Client: The target is a bacterial Stage 0 sporulation protein A homolog: MATLLLVDDNEQILQVLDRYARAQGHETVLARTGDEALAAFAAREPDLVLLDVMLPGPDGFAVCRAIRQQSLTPMIMITARSEDEDRILGLDIGADDYVVKPFSPSEVMARVRAVLRRVPPARQPEVFRTGALAIDLQTFTVQVAGQPVALTRRAAEILWTLARRPRQVFTREMLLEMLWGPDYLGDVRAVDSQIKRMRSVLADVPGRDFEIRTVWGVGYQFEKA

The starting minibinder is: SEEERRIREEAERLLELLRRGEATAEEIVRAIELLAELFASGQEEMQAAGLRVVARAAKKSPEFQEAIREFARENKGDEDKAYTLYQLPNTL

Predicted structure:
């Protein structure tokens, strides 16, 4: 059960997505322009945003950037074009996933569930700490040398996964299966996008004593300085 | 139902012609009509998969692109067809 902000200027797409979201037990907020989306986001504090790229006013890329500058709320981009897909994966805009048209509405809802899936408090709500890094997956908060760091939910989960096993190299497929789930159908490059965003956010943080290392041809690894 | 099965089977035949490069412009339009009907009957995954085949076939065929545009103009009030056509990238 979540509140979803659905953003698309096409009424037929919006009505179909609204119907499927409500059938899954979600509440919905509808917006048809980039300005409406930003206003609705501020007013309603949704748990997830489904965001079409092609919007009147600020387009979906601009809306995604604006929201990410002030919030960790998960966002799924909807795009009609493969070149937009490459832009989403190649740009540090802060989206958690994307969907390319044509889509099945049930497939979109499955991605919503995967993105909203909470990490269970199996070892109870303890903050994981190593060196300067502290991560709380119950609140999806990350601190470095006591300073809060704004990462997406996925980036925080990846960082936690890597940091728990600093000698292990994790392949993109491993990270995708562990964090998005074994039935996720999206592109493994979603992992690369989150790593790039993580590195960008962490680049200038004072007191950082670790790196995320690329092991070429294999994957990613947490490395203490 | 029997009608749903017939629609599905004809759609599959036309999609196979599209994959092989053997479909006519009339056949791509007919495939789109059937995919709209499949969505209306609840077969959304089949519609989405079929639309990917249609989009691939139309991408480098100006003839198919024009036939699809004409179909869209002729069916401008039909919600199921509008939804179906809107899912196609850059052909409208």
């Amino acid at each position: 059960m979540a509140t979803l902000l659905l953003v698309d200027d096409n009424e037929q797409i919006l009505q179909v997505l609204d119907r499927y979201a409500r059938a899954q037990g979600h509440e919905t907020v509808l917006a048809r322009t980039g300005d409406e989306a930003l206003a609705a986001f501020a007013a309603r504090e949704p748990d997830l945003v489904l965001l079409d790229v092609m919007l009147p006013g600020p387009d979906g890329f601009a809306v995604c950037r604006a929201i990410r500058q002030q919030s960790l709320t998960p966002m799924i981009m909807i795009t009609a074009r493969s070149e937009d897909e490459d832009r989403i994966l190649g740009l540090d805009i802060g989206a958690d996933d994307y969907v390319v048209k044509p889509f099945s509405p049930s497939e979109v809802m499955a991605r919503v569930r995967a993105v909203l899936r909470r990490v269970p408090p199996a070892r109870q709500p303890e903050v994981f700490r190593t060196g300067a890094l502290a991560i709380d997956l119950q609140t999806f908060t990350v601190q470095v040398a006591g300073q809060p760091v704004a990462l997406t939910r996925r980036a925080a989960e990846i960082l936690w996964t890597l940091a728990r096993r600093p000698r292990q190299v994790f392949t993109r497929e491993m990270l995708l299966e562990m964090l998005w789930g074994p039935d996720y159908l999206g592109d493994v490059r979603a992992v690369d996008s989150q790593i790039k965003r993580m590195r960008s956010v962490l680049a200038d943080v004072p007191g950082r004593d670790f790196e995320i290392r690329t092991v070429w041809g294999v994957g990613y690894q947490f490395e203490k300085a | 139902s029997e009608e749903e099965r017939r629609i599905r089977e004809e759609a599959e035949r036309l999609l196979e012609l599209l994959r092989r490069g053997e479909a006519t412009a009339e056949e791509i339009v007919r495939a789109i009509e059937l995919l709209a009907e499949l969505f209306a009957s609840g077969q959304e995954e089949m519609q989405a998969a079929g639309l990917r085949v249609v989009a691939r076939a139309a991408k480098k065929s100006p003839e198919f692109q024009e036939a699809i545009r004409e179909f869209a103009r002729e069916n401008k009030g039909d919600e199921d067809k509008a939804y179906t056509l809107y899912q196609l990238p850059n052909t409208l």

Consultant: All structures and outcomes here are computed predictions, plausible but untested by experiment.

Client: The first design combines F39L and N90D. The binder's Phe39 rests against the target's Val16 and Pro105, while Asn90, in a loop, has no lasting contact.

Consultant: Predicted binding is reduced, and the binder's placement becomes uncertain. Leucine may cover that hydrophobic patch less fully, but the new charge could also be responsible.

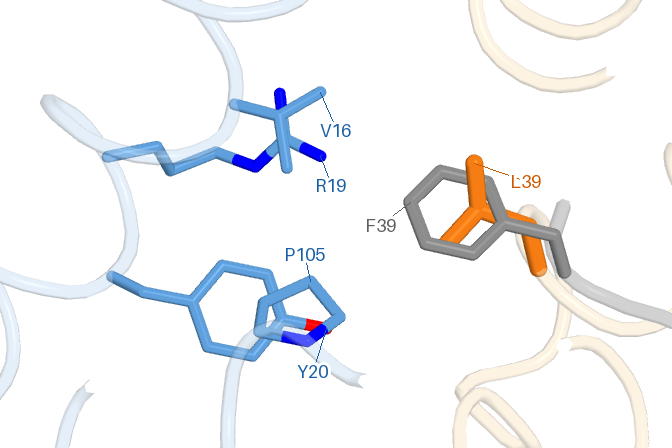
F39L near the target's Val16, Tyr20 and Pro105, with the old side chain gray, the new one orange and target residues blue. Throughout, dashed lines are the polar contacts of just the one model drawn; the text follows the consensus of the predictions, so the two can differ.

Client: What about Q87W? Gln87 lies against the target's Pro102 and hydrogen-bonds to its Phe103 backbone.

Consultant: Computed binding goes down sharply, with no reliable pose. A bulky indole probably cannot reproduce the amide's fit against that backbone.

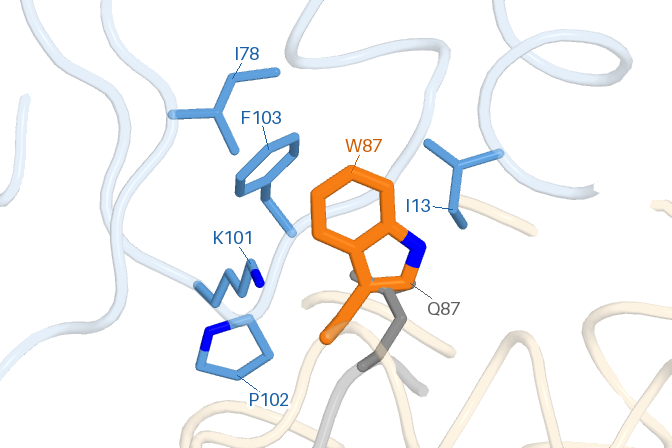
Q87W beside the target's Lys101, Pro102 and Phe103.

Client: And Y83H with N90R? Tyr83 covers the target's Ile13 and Val16; Asn90 is free.

Consultant: The modelled interface deteriorates badly, leaving no trustworthy arrangement. Smaller, more polar histidine plausibly suits those greasy side chains poorly, though Arg90 may contribute.

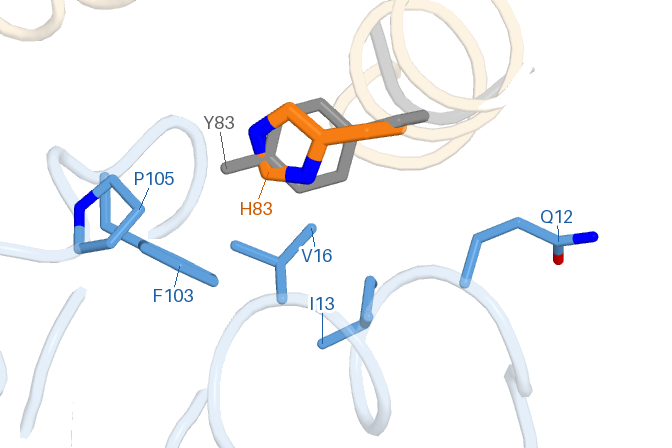
Y83H near the target's Ile13 and Val16.

Client: How does E45D fare? Glu45 only grazes the target's Ser104.

Consultant: Predicted binding is essentially unchanged. Asp45 hydrogen-bonds to the target's Ser104 and Ser106, including the Ser106 backbone, but the binder's Glu44 loses its own bond to that backbone. The neighboring acids seem to trade partners.

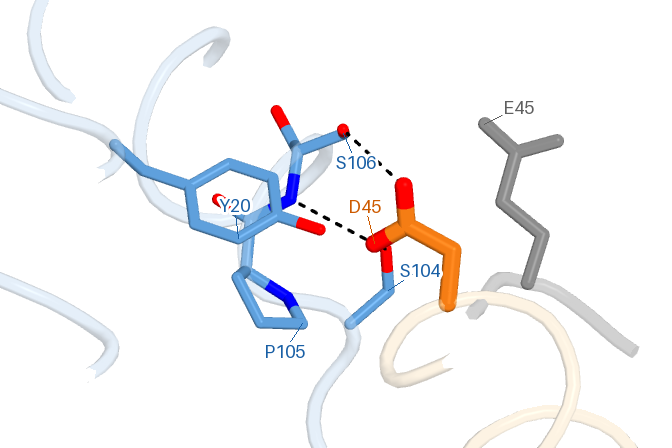
E45D beside the target's Ser104 and Ser106.

Client: Next is E44K with N90H. Glu44 touches the target's Tyr20, Ser104 and Pro105 and hydrogen-bonds to Ser104 and Ser106. Asn90 has no regular partner.

Consultant: This is expected to hurt greatly, and no dependable pose emerges. Lysine cannot accept hydrogen bonds from the serine hydroxyls or backbone NH, a likely cause, although His90 is not tested separately.

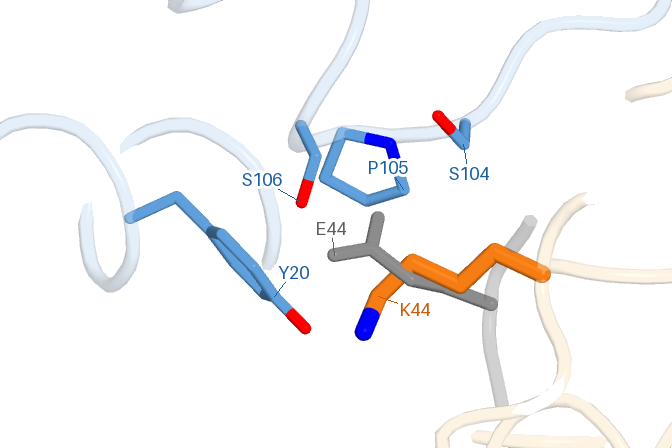
E44K near the target's Tyr20, Ser104 and Ser106.

Client: What of E45L with Q87S? Glu45 skims the target's Ser104, and Gln87 bonds to its Phe103 backbone.

Consultant: Predicted binding falls steeply, and the docking is unresolved. Serine may be too short to reach that backbone, or leucine may be unwelcome beside the target's serines.

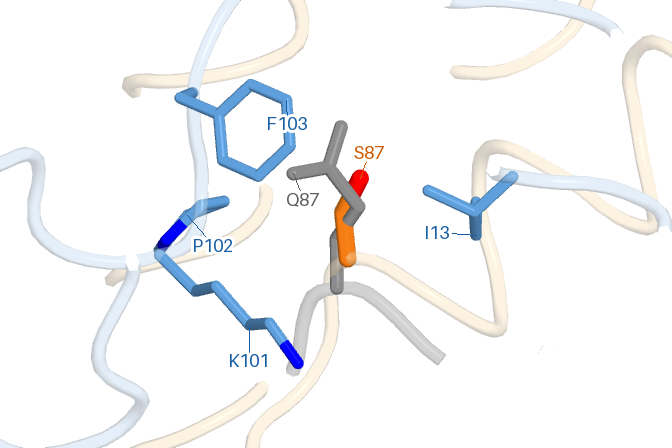
Q87S beside the target's Pro102 and Phe103.

Client: And Y83N alone, replacing the ring over the target's Ile13 and Val16?

Consultant: It is predicted to impair binding severely, with no convincing placement. This isolates position 83: a small polar amide probably leaves the hydrophobic patch uncovered.

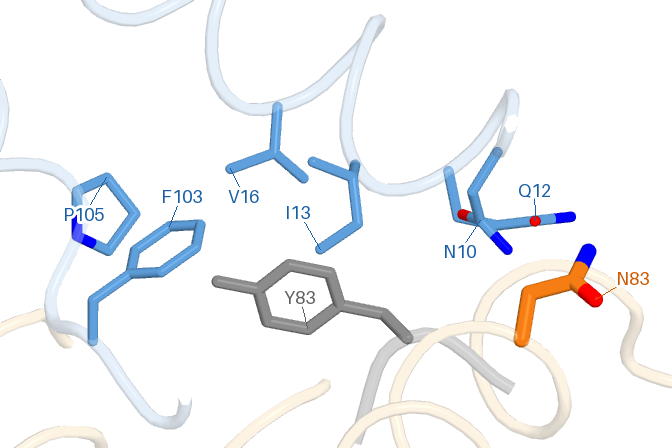
Y83N laid onto the earlier design's pose, near the target's Ile13 and Val16.

Client: Now R52K with N90Q. Arg52 leans on the target's Pro102 and hydrogen-bonds to its backbone; Asn90 holds nothing.

Consultant: Predicted binding is improved, making this the best design so far, and both mutations carry forward. Lys52 still touches Pro102 without the hydrogen bond, and Gln90 finds no stable partner. The contacts do not explain the gain.

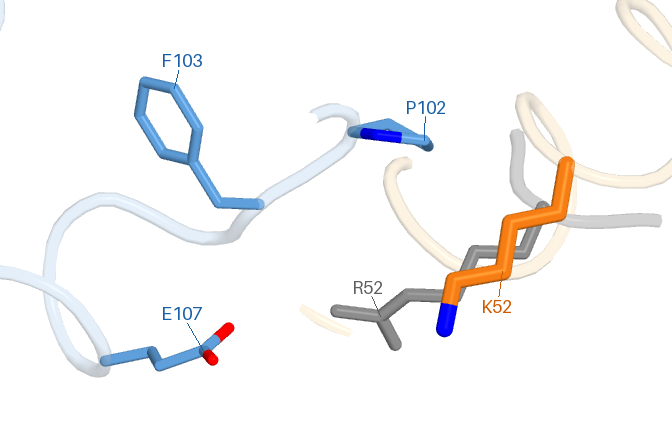
R52K near the target's Pro102 and Glu107.

Client: What does Q87E do to that design? Gln87 there touches the target's Pro102 and Phe103, retaining its backbone bond.

Consultant: Computed binding drops heavily, and the pose becomes unreliable. Glutamate has nearly the same shape but is charged and lacks the amide NH2. That suggests this site needs a neutral side chain able to donate a hydrogen bond to a backbone carbonyl.

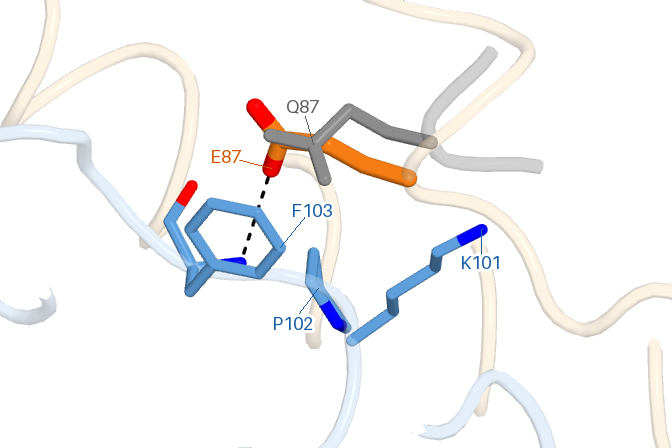
Q87E beside the target's Pro102 and Phe103.

Client: And E44D? Glu44 currently contacts the target's Tyr20, Ser104 and Pro105, with hydrogen bonds to Tyr20 and Ser106.

Consultant: The modelled interface improves, so Asp44 joins the best design so far. It gives up the Tyr20 hydrogen bond but still touches Tyr20 and Pro105, and bonds to Ser104 and to Ser106's side chain and backbone. The binder's Ala48 gains contact with Ser104, while its Tyr83 loses Pro105. The shorter acid probably fits more snugly where the target's helix begins and backbone NH groups are exposed.

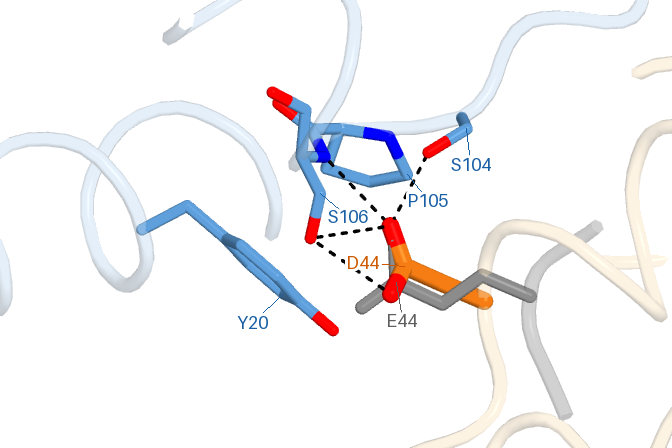
E44D among the target's Tyr20, Ser104, Pro105 and Ser106.

Client: Consider D44P with Q87H. Asp44 bonds to both target serines, and Gln87 to the target's Phe103 backbone.

Consultant: Predicted binding is greatly reduced. Pro44 touches only Pro105, and His87 meets Pro102 and Phe103 without a hydrogen bond. The binder's Phe39 also loses Pro105. New bonds from its Glu45 to Ser106 and its Tyr86 to Asp8 apparently cannot replace the two polar anchors, whose separate costs are unknown.

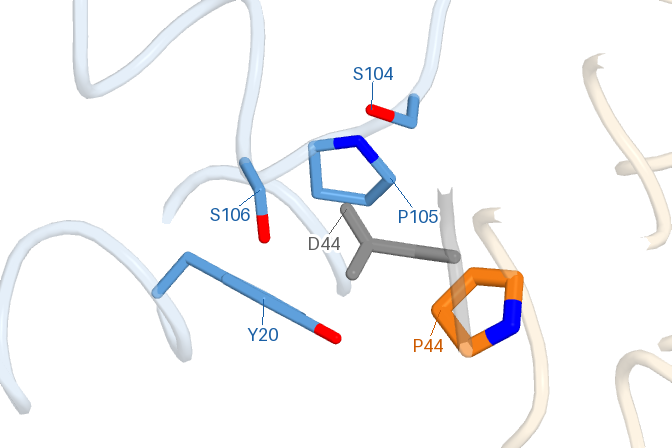
D44P near the target's Ser104, Pro105 and Ser106.

Client: What about V54I with L85V? Neither helical residue consistently touches the target.

Consultant: Computed binding goes up, and both enter the best design so far. Neither new side chain engages the target either. They may adjust packing within the binder, but the contacts offer no explanation, and neither can be credited alone.

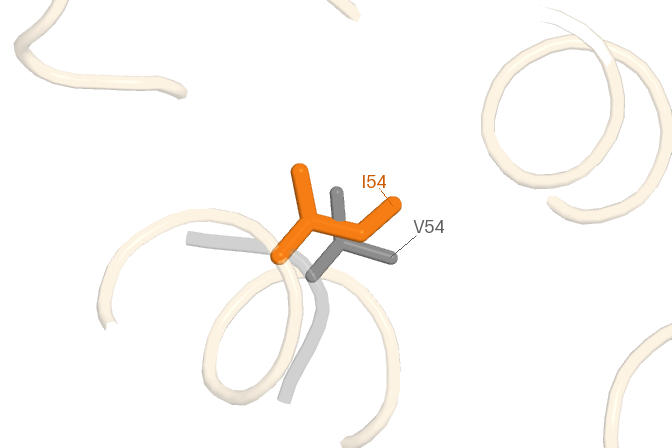
V54I, with no target residue close enough to draw.

Client: Then Y83W with Q87L? Tyr83 now lies over the target's Gln12, Ile13 and Val16, while Gln87 still bonds to its Phe103 backbone.

Consultant: The modelled interface deteriorates markedly. Trp83 spreads over Ile13, Val16, Leu17, Phe103 and Pro105 and itself bonds to the Phe103 backbone. Leu87 touches Lys101, Pro102 and Phe103 but cannot hydrogen-bond, and the binder's Phe39 loses Tyr20. Broader contact is evidently not enough: the missing amide or the larger ring may disturb the fit.

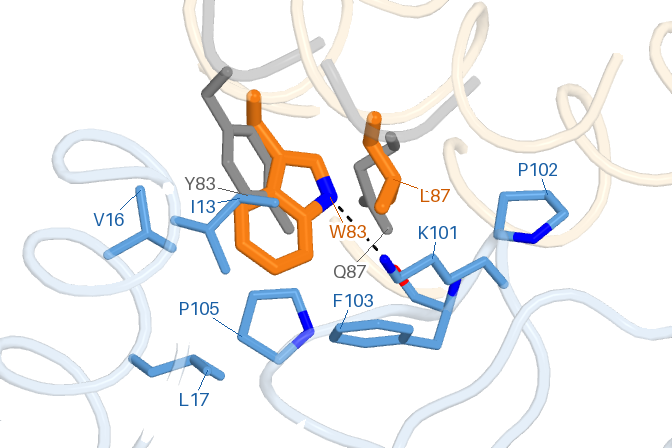
Y83W and Q87L near the target's Ile13, Val16, Pro102 and Phe103.

Client: How about K52R with G77D? Lys52 rests on the target's Pro102; Gly77, in a loop, makes no sustained contact.

Consultant: Predicted binding stays about level, so neither is kept. Arg52 regains the Pro102 backbone bond and adds a salt bridge to the target's Glu107, while Asp77 stays unengaged. Such polar contacts may earn little when competing with water, and either long basic residue seems acceptable.

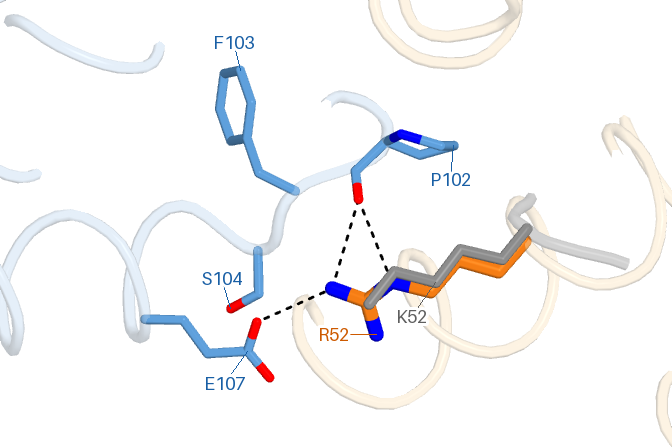
K52R near the target's Pro102 and Glu107.

Client: And E37A with G77D? Neither original residue has a steady target partner.

Consultant: Computed binding hardly moves, and the best design so far stands. Both replacements also stay clear of the target, which probably explains the tolerance.

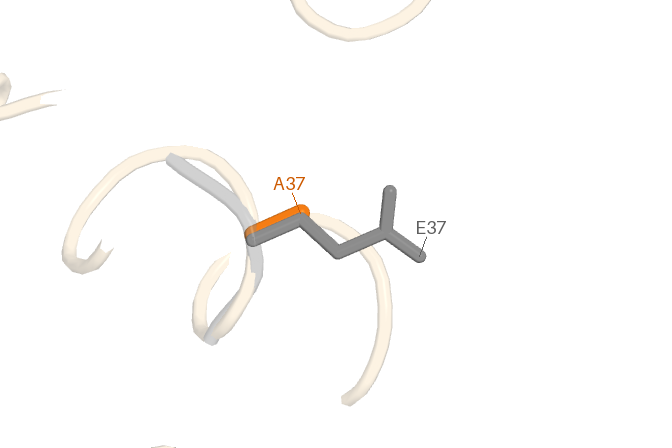
E37A, with no target residue near enough to show.

Client: What happens with I28V and A55V? Neither Ile28 nor Ala55 maintains contact with the target.

Consultant: The pair is expected to hurt. Val55 reaches the target's Pro102, while Val28 remains out of contact. The branched valine may crowd Pro102, or trimming Ile28 may loosen the binder's fold.

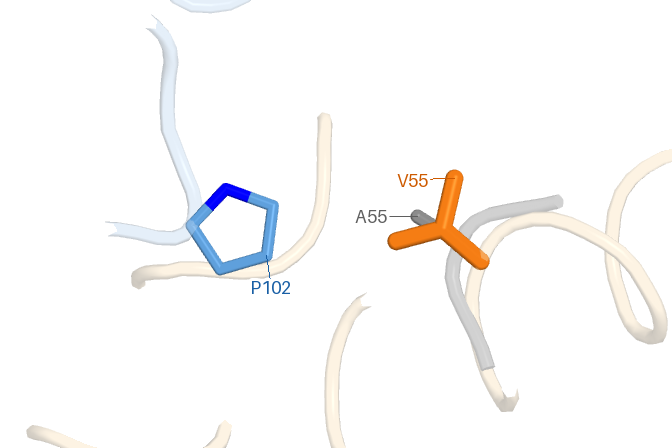
A55V beside the target's Pro102.

Client: Which design is best overall?

Consultant: The one carrying E44D, R52K, V54I, L85V and N90Q, with a confidently modelled interface and predicted binding far above the start: SEEERRIREEAERLLELLRRGEATAEEIVRAIELLAELFASGQDEMQAAGLKVIARAAKKSPEFQEAIREFARENKGDEDKAYTVYQLPQTL

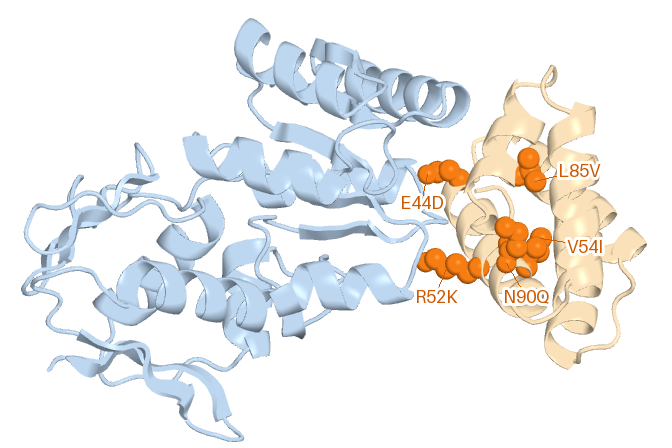
The whole final complex, target pale blue and binder pale orange, with side chains that differ from the start as orange spheres.

Client: So what does this target want from a binder?

Consultant: The predictions favor two polar anchors beside a hydrophobic patch. Binder position 44 wants an acid, preferably aspartate, for the target's Ser104 and Ser106. Position 87 wants glutamine for the Phe103 backbone; every design replacing it fares far worse.

Aromatic side chains cover the patch, with the binder's Phe39 on the target's Val16 and Tyr20, and its Tyr83 on Gln12, Ile13 and Val16. Around them, the binder's Ala48 meets Phe103 and Ser104, its Leu51 and Lys52 flank Pro102, and its Ala82 and Tyr86 touch Gln12, with Tyr86 also reaching Asn10.

The predictions argue against a small polar residue at 83, against charge or bulk at 87 and, less certainly, against losing the acid at 44. Extra contacts alone are no guide to stronger predicted binding, while conservative mutations away from the interface can shift it either way.